# Substitutions in an antibody Fv against a HigA2-like domain

The target was a HigA2-like helix-turn-helix domain-containing protein from Clostridium.

Target sequence (residues unprefixed): MKNTNLISMIELSGKDDADFKIGAFLQVLLEYHSISAETIALMSGVSEKEVVYLLETPKLVSLESKYKISKTVMSVRFLFKELES

Starting Fv (heavy chain H:, light chain L:, each numbered sequentially): VH: QVQLQESGPGLVKPSETLSLTCTVSGGSISTGSWSWIRQPPGKGLEWIGYIYYKVVTDYNPSLKSRVTISVDTAKNQFSLNLNSVTAADTAVYYCARIHRGGFFWPPDINHESVWGQGTPVTVSS VL: DIVMTQSPLSLPVTPGEPASMSCRSSQSLLDANGGNYLDWYLQKPGQSPQLLIYLASNRASGVSDRFSGSGSGTNFTLKISRVEAEDVGVYYCMQTYEPPYTFGPGTKVDIK

This is the structural model for those sequences.
């Protein structure tokens, strides 16, 4: 596995779609940094299913829940951005 | 490397429940997308449904009223239950990890789907 | 449901020569990020399907560079630059754009 700064790659991708960026950050946290969907859900005050839906089918997630999850993901990603660098 | 192996009875009586299990090695069932697909004799492929990140399921609308897919994380297995079977349910059943590729980060990740060898199931009196 | 069609349904081939087959979807498989959610599989006689191409154009590991995929949106093509006897089987396209995931009816490739 290459030493690649995944968080920075997403930030610099040039994609402006908010659902894309939040989903991509969430995927990196879950799959590469071993943060569980349950942990993200607890930190956000939402269900685990809502977190997983944001990866697969974001339109099934309410705007309120997207907002709560995005705050968690954006905060947590900074911690792992430092660890990757 | 992820490897999948189907198991279960090859013969099921009409109106009963078809139960199959897929055992996964070389990877964790708790992440990713785990599908069941079937192929009736001499015919094409039909996706039955999946379980995604162990908590989200989605099923082919043609089968949704009769199908359940579940996971056993302790055994690293996922299962198919298909209720009220008829002869039309006779097929080879495959389990598969279908890697949709979602958000593709990082770009150098292996984005490849993996299938089991398949298990034939006959529905007959 | 996204309907997948394939053409031709039967493709007799001569070893050493090129072959080409197509797949069409009833709606675009291209997402906002530029990904085409179309995979190609080969099912050799008596075997499970084997992935050849993912995301329309990427060869799976261990797949010969004789295979190439192209296309975008609703129209996709699989090409074999030089057919070999081991290429015989049924080629399926599959969309993973949205559930239910759906397959084309297959292109059966046989030696003339």
């Amino acid at each position: 596995m290459k030493n690649t700064n995944l968080i920075s790659m997403i930030e610099l991708s040039g994609k402006d779609d908010a659902d894309f960026k939040i989903g991509a950050f969430l995927q990196v946290l879950l799959e590469y940094h071993s943060i569980s969907a349950e942990t993200i859900a607890l930190m956000s005050g939402v269900s685990e299913k809502e977190v997983v839906y944001l990866l697969e089918t974001p339109k099934l997630v309410s705007l309120e829940s997207k907002y709560k999850i995005s705050k968690t993901v954006m905060s947590v990603r900074f911690l792992f951005k430092e660890l990757e660098s | 490397q992820v490897q999948l192996q189907e198991s279960g009875p090859g013969l099921v009586k009409p109106s009963e429940t078809l139960s199959l299990t897929c055992t996964v090695s070389g990877g964790s069932i708790s992440t990713g997308s785990w599908s069941w697909i079937r192929q009736p004799p001499g015919k094409g492929l039909e996706w039955i449904g999946y379980i995604y990140y162990k908590v989200v399921t989605d099923y082919n609308p043609s089968l949704k009223s009769r199908v359940t897919i579940s996971v056993d994380t302790a055994k690293n297995q996922f299962s198919l239950n298909l209720n009220s079977v008829t002869a039309a349910d006779t097929a080879v059943y495959y389990c598969a990890r279908i890697h949709r590729g979602g958000f593709f980060w990082p770009p150098d990740i292996n984005h490849e789907s993996v299938w089991g060898q398949g298990t034939p199931v006959t529905v007959s009196s | 449901d996204i309907v997948m069609t394939q053409s031709p349904l039967s493709l007799p081939v001569t070893p050493g020569e090129p072959a080409s087959m197509s797949c069409r979807s009833s709606q675009s498989l291209l997402d906002a990020n530029g990904g085409n959610y179309l995979d190609w599989y080969l099912q050799k006689p008596g075997q499970s399907p084997q992935l050849l191409i993912y995301l329309a154009s990427n060869r799976a590991s261990g797949v010969s560079d004789r295979f190439s995929g192209s296309g975008s949106g609703t129209n996709f093509t699989l090409k074999i630059s030089r057919v070999e006897a081991e290429d015989v089987g049924v080629y399926y396209c599959m969309q993973t754009y949205e559930p239910p995931y759906t397959f084309g009816p297959g292109t059966k490739v046989d030696i003339k």

All structures and binding effects here were computed, not measured.

## Trial 1

L:P99Y was predicted to be harmless but no improvement, and the starting design remained the baseline. The CDR-L3 proline had only grazed target E56, whereas tyrosine lay against it and formed a hydrogen bond. H:R100 also gained a salt bridge to E56, while H:V55 lost K49.

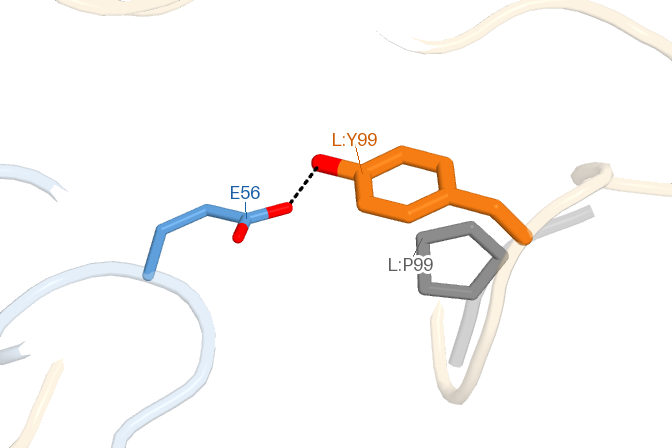
L:P99Y beside E56, with the old side chain gray, the new one orange and target residues blue. These views use one predicted model apiece and draw its polar contacts as dashes; the discussion ignores those that don't recur across predictions.

## Trial 2

H:D108K+L:Y101V left predicted binding essentially unchanged and was not kept. The original residues, in CDR-H3 and CDR-L3, had merely brushed K2 and E56 respectively, and neither replacement held a contact, suggesting that both positions were peripheral in this design.

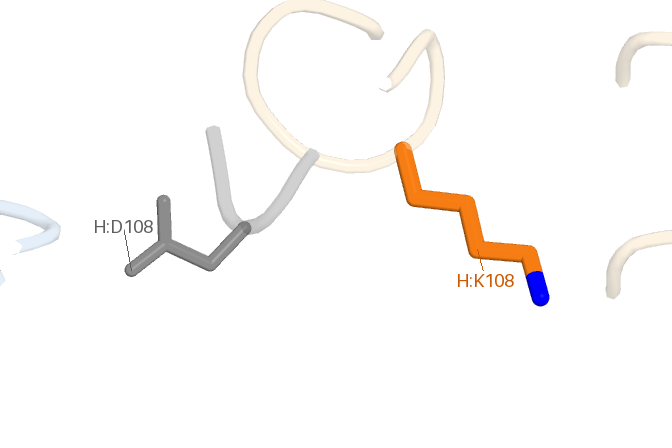
H:D108K, with the old binder overlaid on the new pose and no target residue close enough to draw.

## Trial 3

H:V56W was computed to be highly unfavorable and was discarded. The CDR-H2 valine had rested against V52 and Y53. Tryptophan may be too bulky there, but the complex could not be modelled reliably, so the cause remained uncertain.

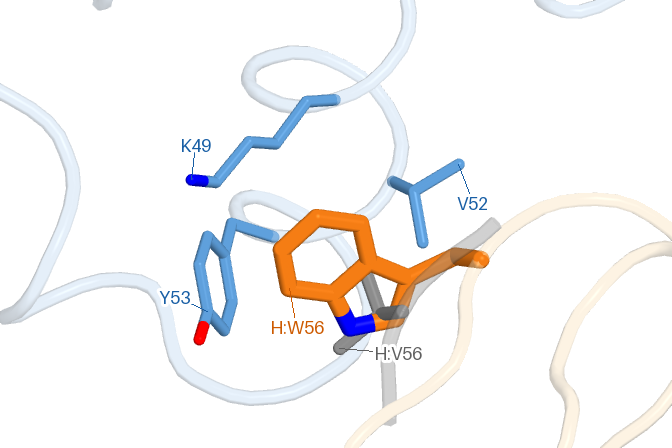
H:V56W with target K49, V52 and Y53.

## Trial 4

H:P107S was predicted to be neutral, and the baseline stood. Neither proline nor the small, polar serine maintained contact with the target from this CDR-H3 position.

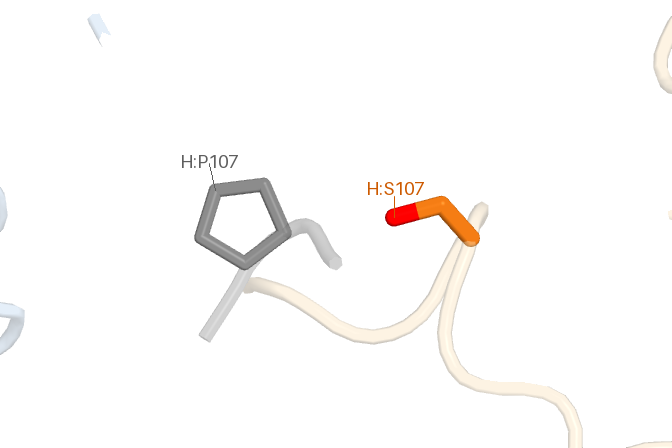
H:P107S, with the old binder overlaid on the new pose and no target residue close enough to draw.

## Trial 5

H:F103Y was predicted to boost binding and entered the baseline. The CDR-H3 ring still covered F20, G23, A24 and L55, and the backbone hydrogen bond to Q27 persisted. Tyrosine added a hydrogen bond to the L54 backbone, presumably through its hydroxyl, which may have outweighed the loss of the bond between H:Y53 and E31.

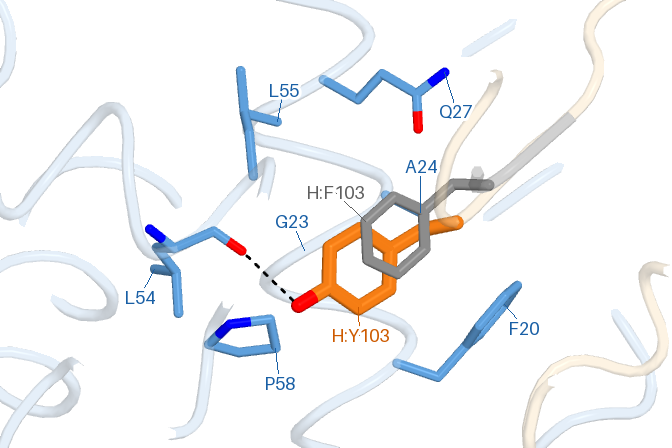
H:F103Y among target F20, G23, A24, Q27, L54 and L55.

## Trial 6

With H:D58N+H:P106F the modelled interface improved, and both were carried forward. In CDR-H2, aspartate had made no lasting contact, whereas asparagine hydrogen-bonded to E56, plausibly because a neutral amide suits an acidic neighbor. In CDR-H3, phenylalanine extended proline's hydrophobic contact with L6 to V28. The trial did not separate these contributions.

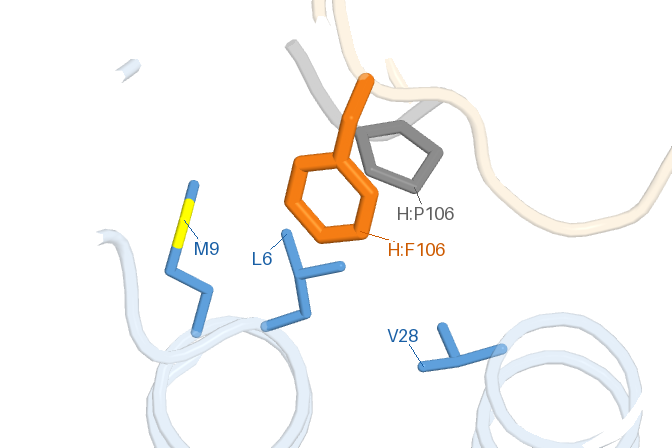
H:P106F with target L6, M9 and V28.

## Trial 7

Predicted binding was much weaker with H:Y50L, which was dropped. The CDR-H2 tyrosine had lain against E56 and hydrogen-bonded to it. Leucine, shorter and nonpolar, did neither, and H:V56 and H:R100 also lost E56.

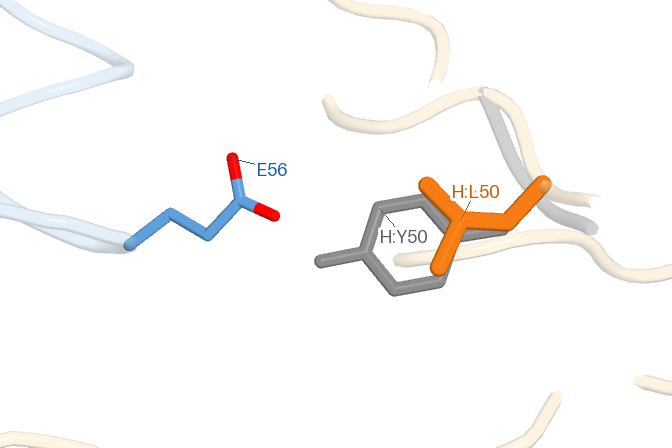
H:Y50L beside target E56.

## Trial 8

H:K54L+H:R100I+H:Y103H was predicted to be harmful and was not retained. Leucine removed the CDR-H2 salt bridge to E48, and isoleucine gave up arginine's CDR-H3 contact with E56. Histidine only grazed F20, losing tyrosine's broad contact and hydrogen bonds. The pose also shifted, and no single substitution could be blamed.

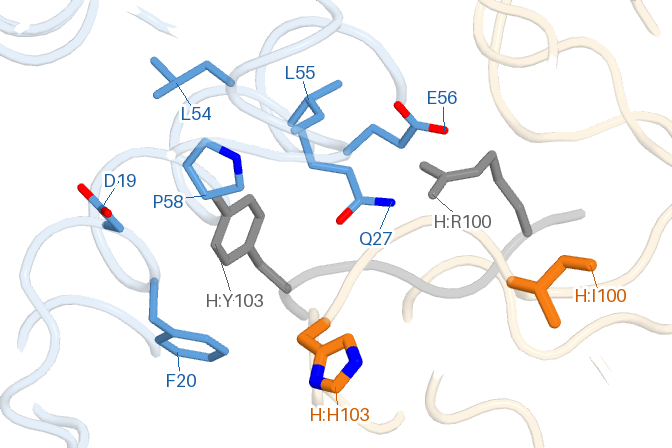
H:Y103H and H:R100I near target F20, Q27, L54, L55 and E56.

## Trial 9

H:Y50F was predicted to diminish binding sharply, so tyrosine stayed. Phenylalanine still touched E56 but could not hydrogen-bond to it, and H:V56 and H:R100 again lost that residue. Together with H:Y50L, this implied that the hydroxyl mattered and a nonpolar side chain was insufficient.

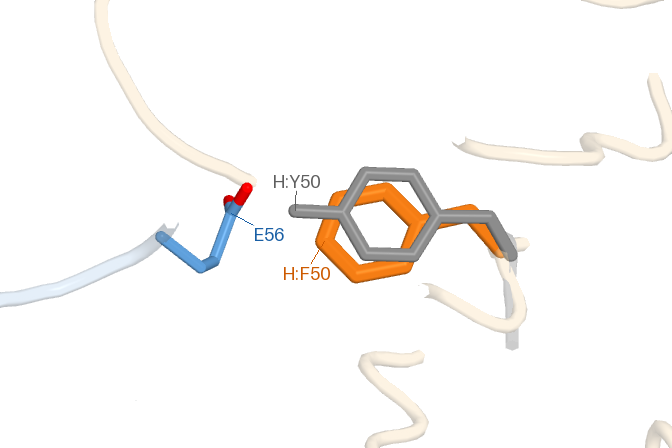
H:Y50F beside target E56.

## Trial 10

The modelled interface deteriorated greatly with H:Y53K, which was rejected. The CDR-H2 tyrosine had contacted L30 and V52. Lysine reached E31, V52 and L55, but lost L30 and formed no salt bridge, while H:Y103 lost G23, A24 and Q27. This largely hydrophobic patch appeared to suit a ring better than a flexible, charged chain.

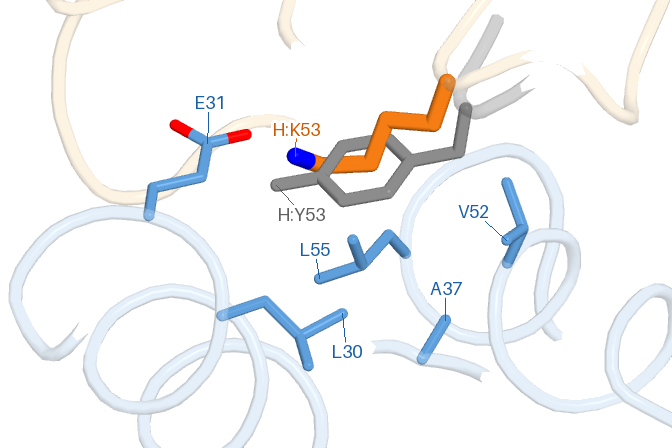
H:Y53K among target L30, E31, V52 and L55.

## Trial 11

H:K54N+H:R100N was computed to be strongly unfavorable and was set aside. Neither asparagine held the target, so the E48 salt bridge and arginine's contact with E56 disappeared, and the pose shifted. As in trial 8, long, basic side chains seemed better suited to these glutamates, although neither position was tested alone.

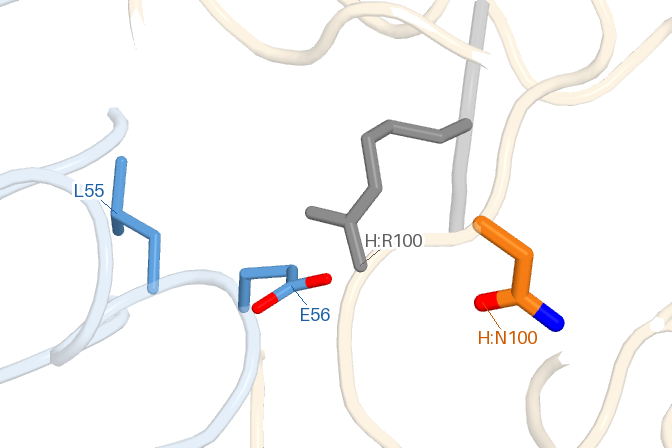
H:R100N near target L55 and E56.

## Trial 12

H:T31I+H:G102K+H:P107L was predicted to be helpful and gave a new baseline. The CDR-H1 isoleucine brushed L30 and E31, where threonine had held no contact. The CDR-H3 lysine traded glycine's marginal contact with Q27 for equally light ones with F20, L55 and E56.

Leucine, unlike proline or the earlier serine, nestled against L6, I10, A24, Q27 and V28, with a backbone hydrogen bond to Y32. Covering this mostly nonpolar surface may have helped, but the substitution was not isolated. Elsewhere, H:Y53 regained E31 and L55, while H:V56, H:N58 and H:R100 lost E56.

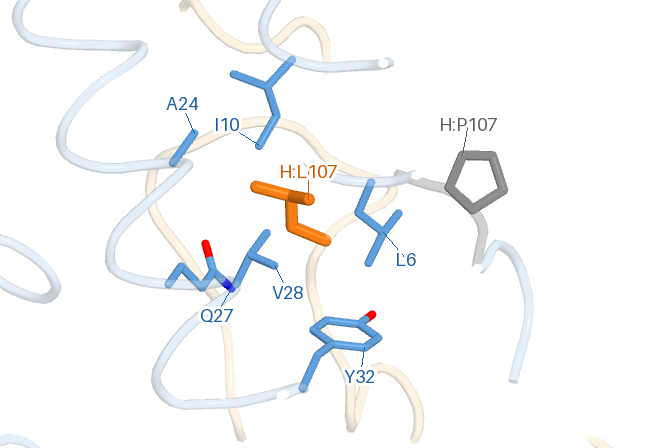
H:P107L among target L6, I10, A24, Q27, V28 and Y32, with the old binder overlaid on the new pose.

## Trial 13

With H:Y50N+H:Y103D+H:F104Y, predicted binding was far weaker, and the baseline was unchanged. Asparagine lost E56, and aspartate lost all of tyrosine's contacts around F20 and L55. The new CDR-H3 tyrosine, H:Y104, kept F20 and A24 and gained G23, but gave up phenylalanine's contacts with I10, S13 and K15. Removing H:Y50 could have sufficed, judging from the earlier replacements there.

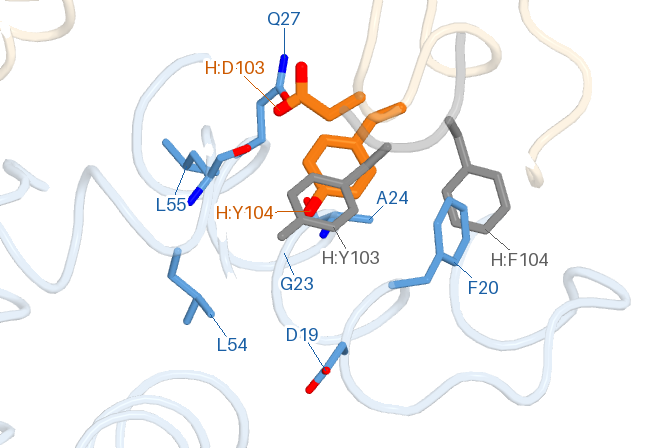
H:F104Y and H:Y103D near target F20, G23, A24, L54 and L55.

## Trial 14

H:F106L was predicted to diminish binding and was not adopted. Phenylalanine had rested on L6 and M9, whereas leucine only skimmed M9. H:F104 also lost S13 and H:L107 lost A24, suggesting that the larger ring both reached the target and steadied the loop.

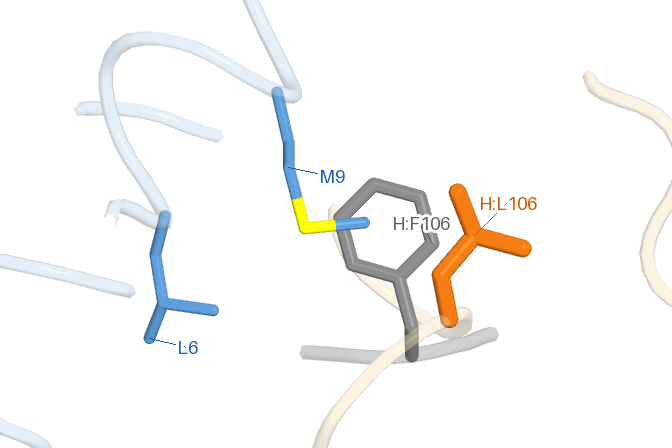
H:F106L with target L6 and M9.

## Trial 15

The modelled interface deteriorated with H:H99Y+H:F106L+H:L107V, and these CDR-H3 substitutions were discarded. H:Y99 hydrogen-bonded to Q27, where histidine had bonded to E31. Neither H:L106 nor H:V107 held the hydrophobic surface around L6, perhaps for lack of reach, and H:F104 lost S13, F20 and A24. Since H:F106L was unfavorable alone, the effects of the other two remained unresolved.

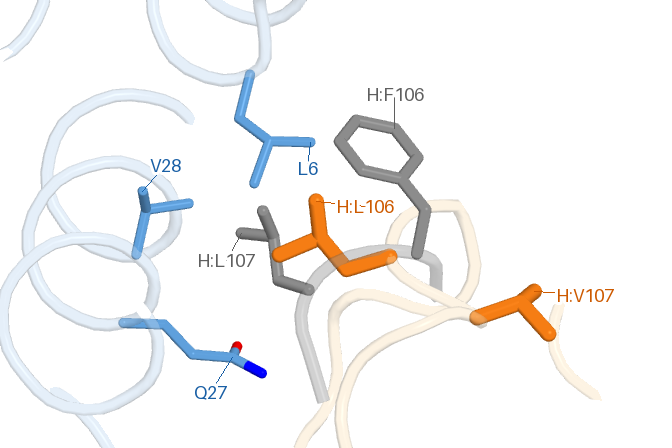
H:L107V and H:F106L near target L6, Q27 and V28, with the old binder overlaid on the new pose.

## Trial 16

H:Y103W was computed to be unfavorable, so tyrosine was retained. Tryptophan preserved the existing contacts, including the hydrogen bond to the L54 backbone, and added D19 and P58. However, H:F104 lost S13 and H:L107 lost A24 and Q27, so the larger ring may have displaced its neighbors.

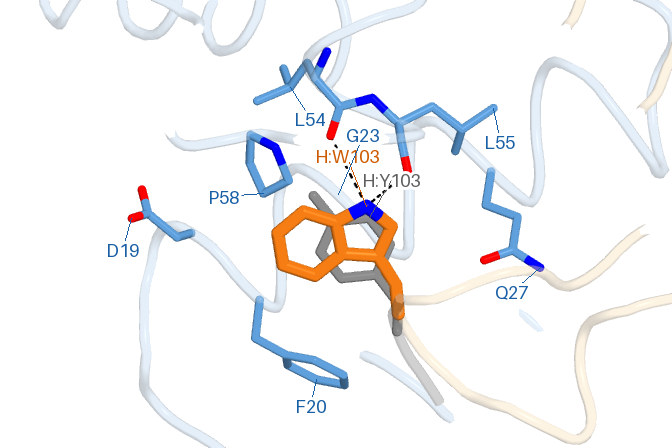
H:Y103W among target D19, F20, G23, L54, L55 and P58.

## Final design and the target's preferences

The best design came from trial 12 and carried H:T31I+H:D58N+H:G102K+H:F103Y+H:P106F+H:P107L. Its interface was modelled with confidence, and its predicted binding was much stronger than that of the starting Fv.

Final Fv: VH: QVQLQESGPGLVKPSETLSLTCTVSGGSISIGSWSWIRQPPGKGLEWIGYIYYKVVTNYNPSLKSRVTISVDTAKNQFSLNLNSVTAADTAVYYCARIHRGKYFWFLDINHESVWGQGTPVTVSS VL: DIVMTQSPLSLPVTPGEPASMSCRSSQSLLDANGGNYLDWYLQKPGQSPQLLIYLASNRASGVSDRFSGSGSGTNFTLKISRVEAEDVGVYYCMQTYEPPYTFGPGTKVDIK

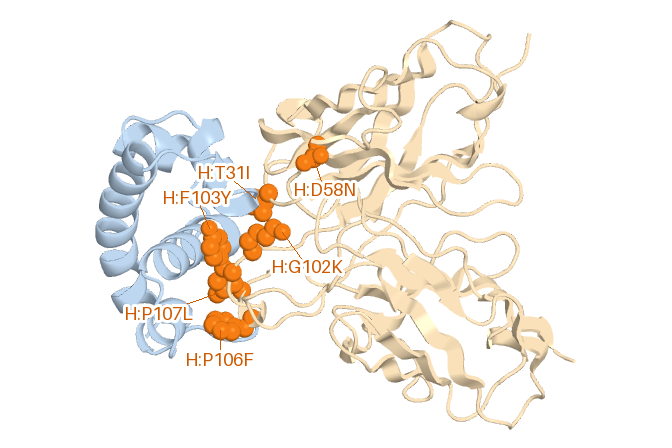
The final complex, with the target pale blue, the binder pale orange and side chains differing from the start as orange spheres.

In CDR-H2, the predictions favored H:Y50 with its hydroxyl bonded to E56, aromatic H:Y53 against L30, V52 and L55, and compact H:V56 against V52 and Y53. Basic residues at H:54, facing E48, and H:100 were supported only by combined substitutions.

In CDR-H3, they favored tyrosine at H:103, covering F20, G23, A24 and L55 while bonding to the L54 backbone, and phenylalanine at H:106 against L6 and M9. Hydrophobic H:F104 and H:L107 covered the surface around I10 and A24, though their individual contributions were not established.

The predictions argued against removing the H:Y50 hydroxyl, placing lysine at H:53, shrinking H:F106 to leucine, or introducing tryptophan at H:56 or H:103. Added contacts did not ensure stronger predicted binding, particularly when neighboring residues lost theirs.